Side Chains at the Interface of a Pyrophosphatase Minibinder

The surface this binder covers is an exposed beta strand and, beside it, a patch of helices and loops rich in leucine and tyrosine. It belongs to dTTP/UTP pyrophosphatase from Oscillospiraceae. All structures and effects described here come from computation, not from experiment.

Target sequence: MELILASGSPRRRQLLELYIKDFTVCASDFDEKAVQADTPEQLVEALARGKCLAVAGDHPDCLVVGSDTVVEVDGQVLGKPQDAEDAKRMLRALSGRTHAVHTGVCVSGGGRTESFVDSCKVRFFPLDEEEIERYTATAEPYDKAGAYAIQGRAALWLDRLEGDYYTIMGLPISRTARLIASFLAEKGGKR

Starting minibinder: SGPVFNIDFSTFSDKQKLLFFEAFDMIKGLDDESLQNGMDEVYEALKNGMDTDAENQALVDRILQ

Computed backbone of the complex, before any changes:
Amino acid sequence: MELILASGSPRRRQLLELYIKDFTVCASDFDEKAVQADTPEQLVEALARGKCLAVAGDHPDCLVVGSDTVVEVDGQVLGKPQDAEDAKRMLRALSGRTHAVHTGVCVSGGGRTESFVDSCKVRFFPLDEEEIERYTATAEPYDKAGAYAIQGRAALWLDRLEGDYYTIMGLPISRTARLIASFLAEKGGKR
Amino acid sequence: SGPVFNIDFSTFSDKQKLLFFEAFDMIKGLDDESLQNGMDEVYEALKNGMDTDAENQALVDRILQ
Repeated sequence: MELILASGSPRRRQLLELYIKDFTVCASDFDEKAVQADTPEQLVEALARGKCLAVAGDHPDCLVVGSDTVVEVDGQVLGKPQDAEDAKRMLRALSGRTHAVHTGVCVSGGGRTESFVDSCKVRFFPLDEEEIERYTATAEPYDKAGAYAIQGRAALWLDRLEGDYYTIMGLPISRTARLIASFLAEKGGKR
Repeated sequence: SGPVFNIDFSTFSDKQKLLFFEAFDMIKGLDDESLQNGMDEVYEALKNGMDTDAENQALVDRILQ
């Protein structure tokens, strides 16, 4: 059974490669805007399932892994900023506070579909306006939920981190690998 | 279960924060227990004043042995 990563994210590719090298990448045209959910955790799980199942529908004999990541503060999901002013608004909302990063994962294959959510808590120091202005003048915020990338300048803002750092990067590979292994064990025939 | 970090960066310099993430990047891929133990060693070294690339690399090299 061939493994497909239903994500165009280079970071998720790198993370999956920690577990298994032999897979292909296949992003989908899944309509993320159509997804509705009552909580950030439910939203990110539904997004991961949607991405996964869209690819799985085209590849019925493959094992497919999909994932999505959201940033949330006080129950509000922060998407990708529309422009610099929106990015500044988001960073002010995160400044000096603890927020959550939620990553959903879905695996589908052999008529079986399972998903989970993993969450990490991140606290930023208070961010001064000059730092926010300087950061939002770069290209980095505009394709990231919450207007920041943890593996860039935002690492310097960290006050506290609790949880699985892989979740912040976009794929909780330890739990993901265990889930994939459970699918492979069913199909691999450990008779 | 996966590695769980509980890191207080409040006393780290900017260099020390970078050393933490550089060490993680170098040892990610170890099994969960080894990764957890290795990053705990890095965290303690940083708390005890580690602040150079050379020290960080030497520690990582020992972790990977």

The binder has 65 residues, so higher numbers belong to the target, and lower ones to the binder unless stated otherwise. Its short strand pairs with the target's Asp159 to Gly163, while its first helix lies across Leu156, Tyr165 and Tyr166. Each candidate is built on and compared with the working design, the best-ranked variant so far.

Problem: What happens with methionine in place of Asn6 and phenylalanine in place of Leu35? Asn6, on the strand, hydrogen bonds to Arg160, and Leu35, in the second helix, rests against Tyr166.

Solution: Predicted binding is greatly reduced, and no reliable complex emerges. A lost hydrogen bond or crowding by the larger ring could be responsible.

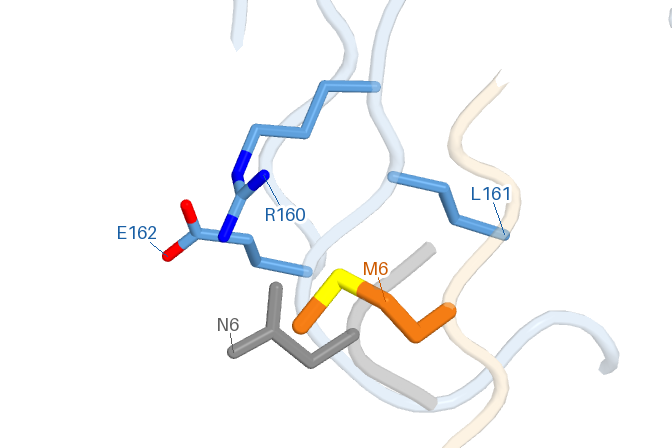
Methionine in place of Asn6 near Arg160, Leu161 and Glu162, with the old side chain gray, the new one orange and target residues blue. In every panel, a dashed line is a polar contact in that particular model; the discussion ignores those that don't recur across predictions.

Problem: The binder's Leu18, in the first helix, touches Leu156. How does tryptophan fare in its place?

Solution: The candidate scores far below the working design and cannot be placed with confidence. The bulky indole probably does not fit where two leucines meet.

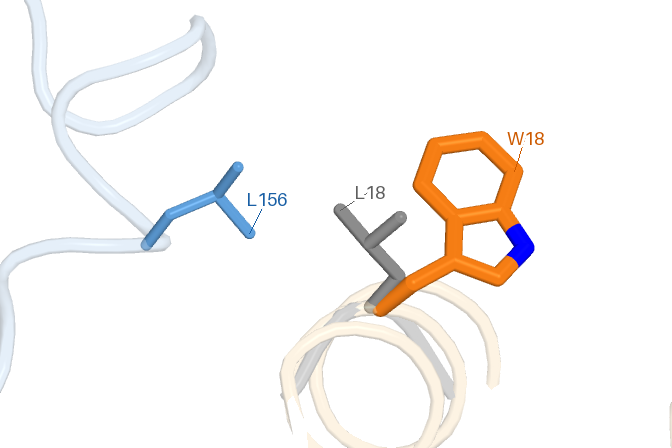
Tryptophan in place of the binder's Leu18, overlaid on the earlier pose beside Leu156.

Problem: What about histidine in place of Phe9 and glutamine in place of Asp14? Phe9, just past the strand, lies against Leu158, Asp159 and Arg160, with a backbone hydrogen bond to Asp159. Asp14, in the first helix, touches Leu156.

Solution: The predicted effect is strongly negative, leaving the binding mode uncertain. A smaller, more polar ring may cover this stretch poorly, though Gln14 could also contribute.

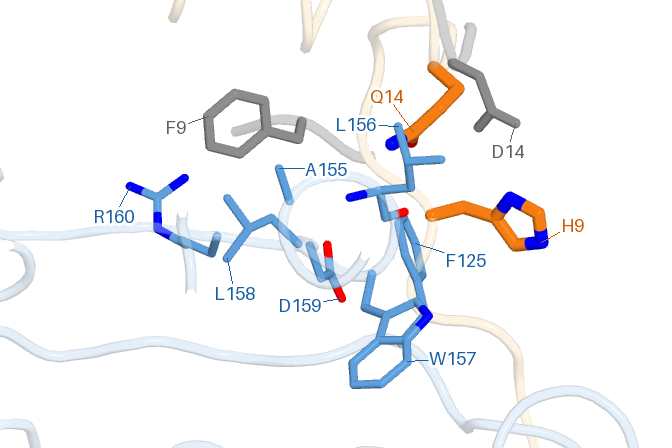
Histidine in place of Phe9 and glutamine in place of Asp14, overlaid on the earlier pose near Phe125 and Ala155 to Arg160.

Problem: Ser1, at the binder's tip, grazes Ser174 and Arg178. Phe5, on the strand, contacts Tyr165 and pairs its backbone with Gly163. What follows from glutamine in place of Ser1 and leucine in place of Phe5?

Solution: Predicted binding is improved, and both substitutions enter the working design. Leu5 keeps the backbone bond and leans on Leu161 instead of Tyr165, while Gln1 only brushes Arg178. The branched side chain may nest better between the paired strands, but this candidate alone cannot assign credit.

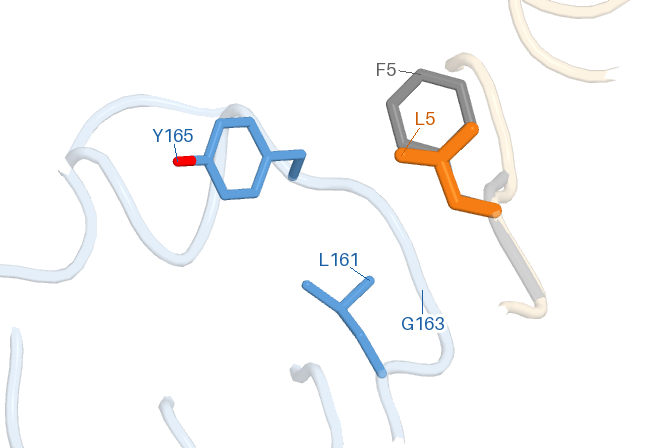
Leucine in place of Phe5, with Leu161, Gly163 and Tyr165.

Problem: Along the strand, Ile7 makes a backbone hydrogen bond with Leu161, and Asp8 sits near the like-charged Asp159. What do tyrosine in place of Ile7 and glutamate in place of Asp8 do?

Solution: They give a much poorer predicted binder. The backbone bond survives, Glu8 forms a salt bridge with Arg160, and Lys17 reaches Phe125, while Phe9 loses contact with Arg160. These mostly favorable-looking changes do not explain so large a drop.

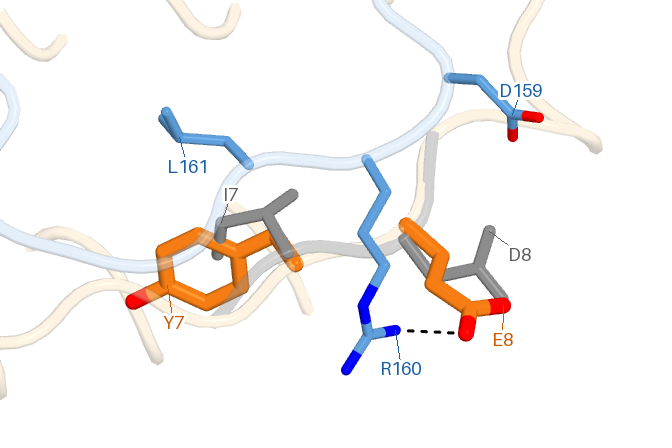
Tyrosine in place of Ile7 and glutamate in place of Asp8, with Asp159, Arg160 and Leu161.

Problem: Pro3, in the loop before the strand, sits against Asp164 and Tyr166. What is the effect of aspartate in its place?

Solution: It is predicted to be very harmful, with no dependable docking. Aspartate gives up proline's rigidity and nonpolar ring, and Asp164 may repel its charge.

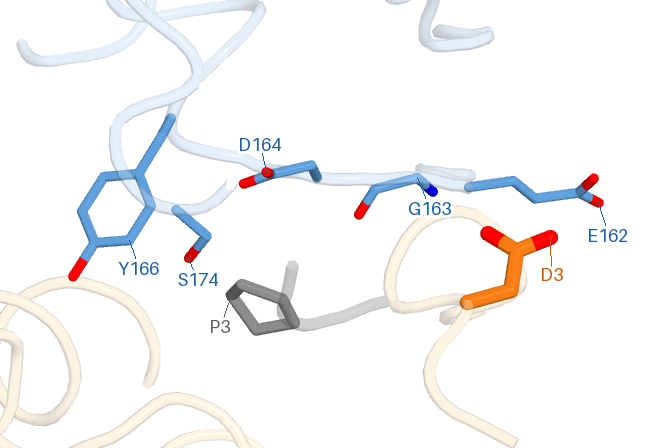
Aspartate in place of Pro3, overlaid on the earlier pose near Gly163, Asp164 and Tyr166.

Problem: How does glutamine in place of Asp8 perform, putting a neutral amide next to Asp159?

Solution: It scores far below the working design, and the binder's position becomes uncertain. Removing one of two neighboring negative charges would ordinarily ease repulsion, so the contacts offer no explanation.

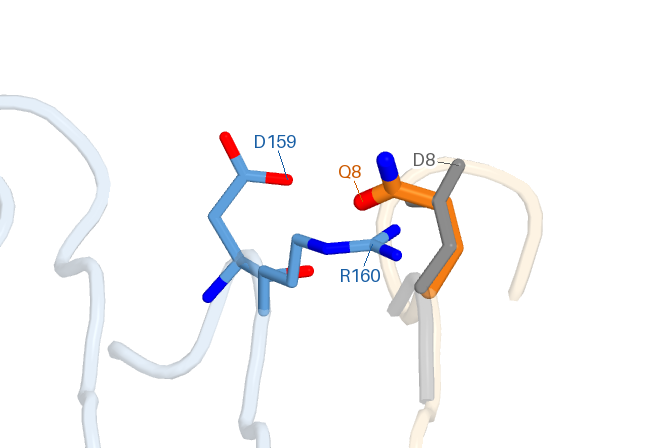
Glutamine in place of Asp8, with Asp159 and Arg160.

Problem: Leu5 now touches Leu161, and the binder's Leu18 still meets Leu156. What comes of phenylalanine in place of Leu5 and glutamate in place of Leu18?

Solution: Predicted binding falls sharply, without a trustworthy complex. Phe5 is compatible with docking in the starting design, so suspicion falls mainly on the charge set against the nonpolar Leu156.

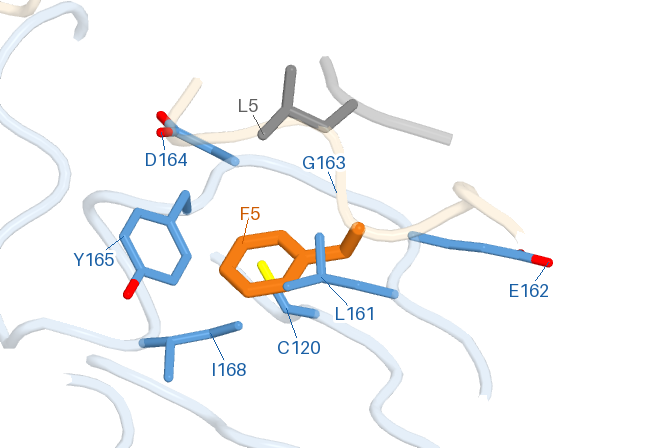
Phenylalanine in place of Leu5, overlaid on the earlier pose near Leu161, Gly163 and Tyr165.

Problem: Lys28, in the loop after the first helix, lies against Tyr166. What does methionine do in its place?

Solution: The predicted effect is positive, and Met28 is carried forward. It keeps the Tyr166 contact and adds Met169. Methionine is flexible like lysine but uncharged, which likely suits this hydrophobic patch.

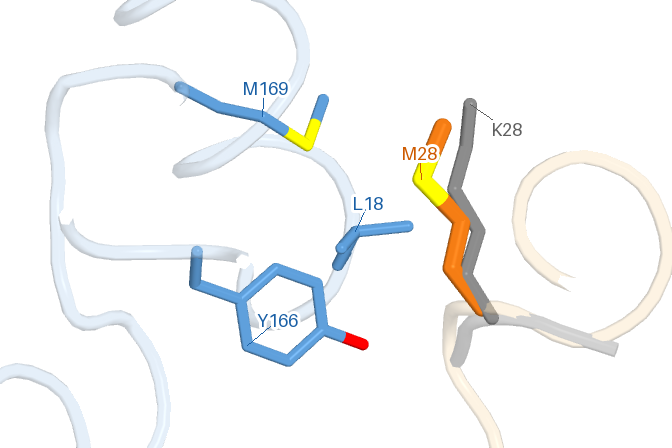
Methionine in place of Lys28, with the target's Leu18, Tyr166 and Met169.

Problem: Ser10, in the loop after the strand, touches Phe125. What if tyrosine takes its place?

Solution: This is a far poorer predicted binder, with no convincing placement. Aromatic rings can pack well together, but this loop may lack room for one.

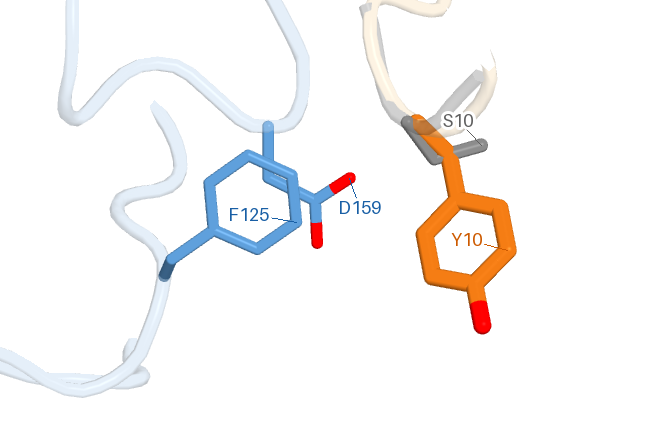
Tyrosine in place of Ser10, with Phe125 and Asp159.

Problem: What results from valine in place of Phe9, the loop residue covering Leu158 to Arg160?

Solution: The substitution is predicted to be very harmful, and the interface is no longer well defined. Valine is hydrophobic too, so the position probably depends on phenylalanine's reach or flat shape.

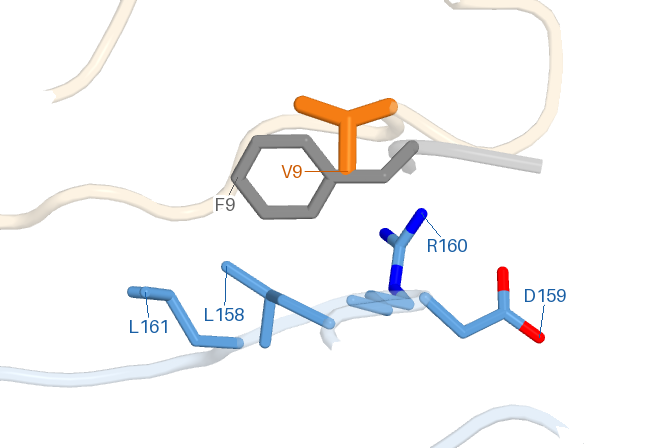
Valine in place of Phe9, with Leu158 to Leu161.

Problem: Val4, before the strand, skims Gly163, whereas Phe21, in the first helix, nestles among Ala155, Leu158, Leu161 and Tyr165. How do serine in place of Val4 and glutamine in place of Phe21 fare?

Solution: The candidate scores far below the working design and yields no reliable pose. A polar amide in that nonpolar pocket is the likelier cause, although the two substitutions are not separated.

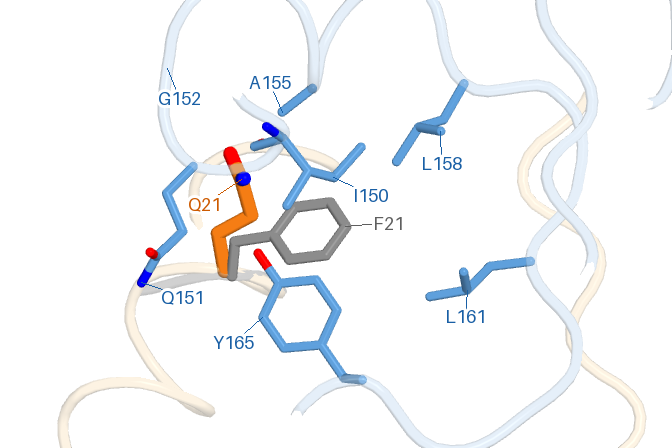
Glutamine in place of Phe21, overlaid on the earlier pose among Ala155, Leu158, Leu161 and Tyr165.

Problem: What about histidine in place of Val4, at the fringe near Gly163, and valine in place of Ile7, whose backbone pairs with Leu161?

Solution: This candidate scores above the working design and replaces it. His4 still only skims Gly163, and Val7 keeps the backbone bond, so the contacts do not explain the gain. Valine is compact and favors strands, which may help, but either substitution could be responsible.

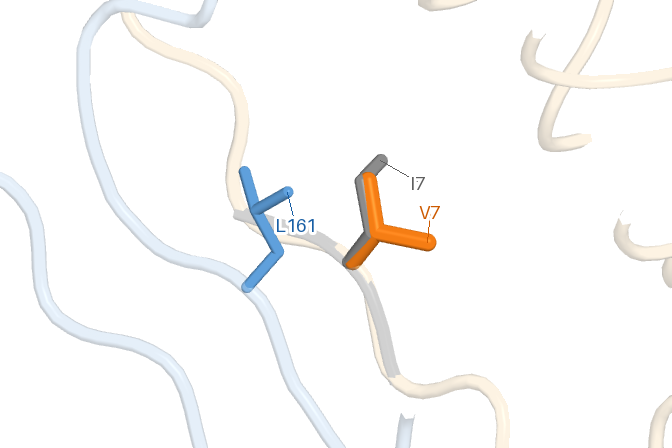
Valine in place of Ile7, with Leu161.

Problem: Val7 pairs with Leu161, and Phe24, in the first helix, contacts Tyr165 and Tyr166. What happens with glutamate in place of Val7 and arginine in place of Phe24?

Solution: The predicted effect is strongly negative, and the docking is uncertain. Both substitutions bring charge into largely nonpolar surroundings, where shedding water is probably costly.

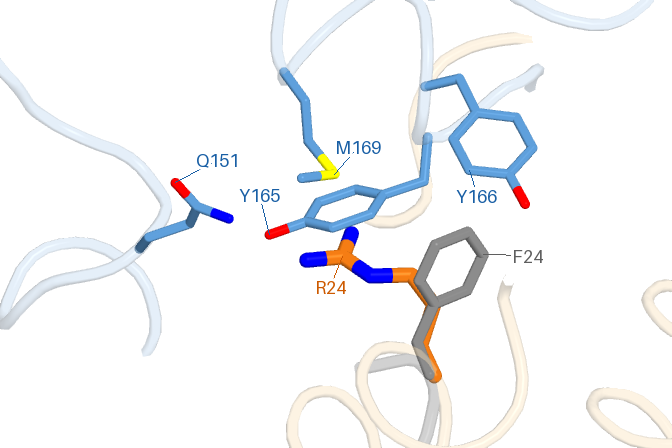
Arginine in place of Phe24, overlaid on the earlier pose near Gln151, Tyr165, Tyr166 and Met169.

Problem: Gln1, at the tip, now lightly brushes Asp164. What does serine do in its place?

Solution: Predicted binding is essentially unchanged, and the working design keeps Gln1. Ser1 merely grazes Arg178. This suggests that Leu5 supplies the gain seen when it arrives together with Gln1.

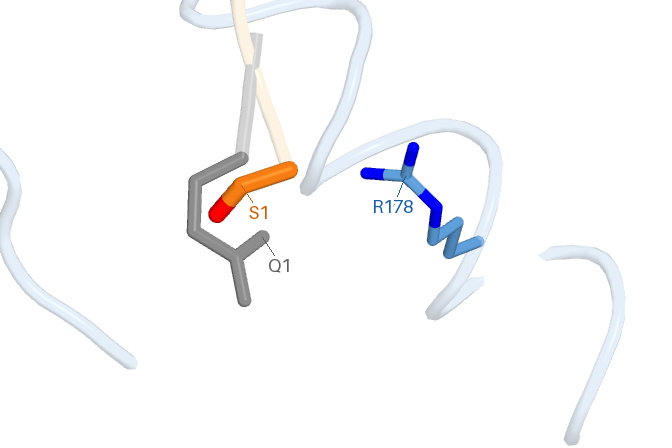
Serine in place of Gln1, with Arg178.

Problem: Asn6 hydrogen bonds to Arg160, and Phe24 spans Tyr165 and Tyr166. How do arginine in place of Asn6 and isoleucine in place of Phe24 compare?

Solution: Predicted binding is greatly reduced. Arg6 trades the hydrogen bond for contact with Glu162, and Ile24 reaches only Tyr165. Elsewhere, Leu5 moves from Leu161 to Tyr165, Pro3 loses Asp164, and Phe9 loses Arg160. Val7 gains packing against Leu161 and Asp8 a salt bridge with Arg160, but these apparently cannot offset the losses.

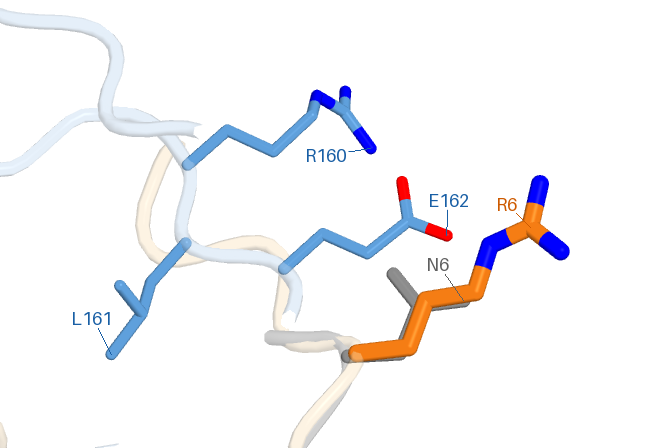
Arginine in place of Asn6, with Arg160, Leu161 and Glu162.

Problem: Leu5 on the strand and Phe21 in its pocket both touch Leu161. What follows from alanine in place of Leu5 and tyrosine in place of Phe21?

Solution: The pair is predicted to be very harmful, leaving no credible bound structure. Alanine may leave a gap, and tyrosine's hydroxyl may lack space or a partner in the pocket.

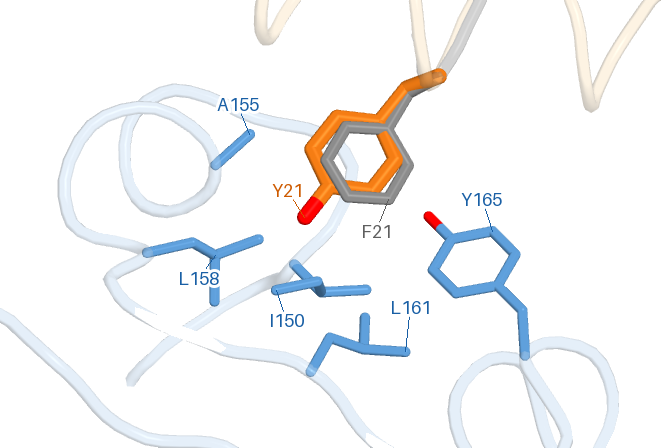
Tyrosine in place of Phe21, overlaid on the earlier pose among Ile150, Ala155, Leu158, Leu161 and Tyr165.

Problem: Val7 pairs with Leu161, and Met28 now touches the target's Leu18 as well as Tyr166 and Met169. What do tyrosine in place of Val7 and isoleucine in place of Met28 do?

Solution: The candidate scores far below the working design and has no settled placement. Both candidates carrying Tyr7 fare badly, hinting that the ring is too large, though neither tests it alone. Isoleucine may also lack methionine's reach.

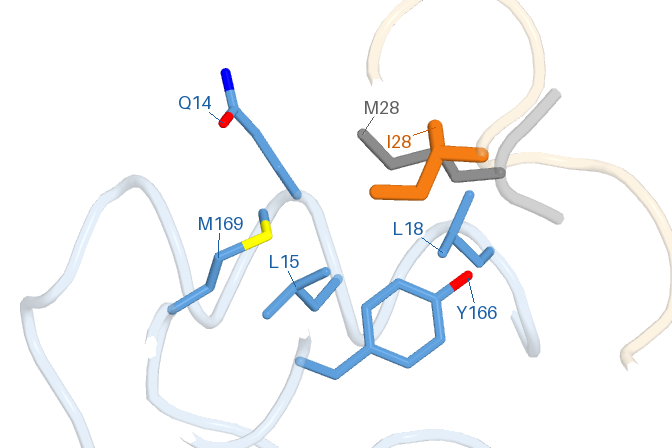
Isoleucine in place of Met28, with the target's Gln14, Leu15, Leu18, Tyr166 and Met169.

The best design overall carries Gln1, His4, Leu5, Val7 and Met28. It is a far better predicted binder than the start, and its interface is modelled with confidence.

Final sequence: QGPHLNVDFSTFSDKQKLLFFEAFDMIMGLDDESLQNGMDEVYEALKNGMDTDAENQALVDRILQ

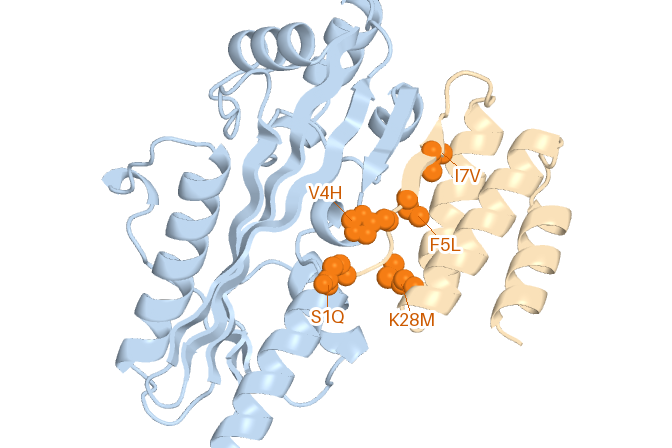
The final complex, with the target pale blue, the binder pale orange and side chains that differ from the start as orange spheres.

Against this target, the predictions favor backbone pairing from binder positions 5, 7 and 9 to Gly163, Leu161 and Asp159. The preferred strand has modest aliphatic side chains, leucine at 5 and valine at 7, with Asn6 bonding to Arg160. Around them, the predictions favor a rigid Pro3, a full aromatic ring at Phe9, a small Ser10 and, despite its like-charged neighbor, Asp8.

Over the adjoining patch, they favor closely fitted nonpolar groups: the binder's Leu18 on Leu156, Phe21 in the pocket by Leu158 and Leu161, Phe24 across Tyr165 and Tyr166, and a flexible Met28 reaching Met169. Leu35 also covers Tyr166, while Lys17, Gly29 and Asp32 add hydrogen bonds to Leu156, Tyr166 and Ser174, respectively. Position 1 seems to matter little.

The predictions argue against large rings at positions 10 and 18, and probably 7, against shrinking Phe9, and against charge or polarity on the hydrophobic face. A new salt bridge to Arg160 is not enough to make a better predicted binder.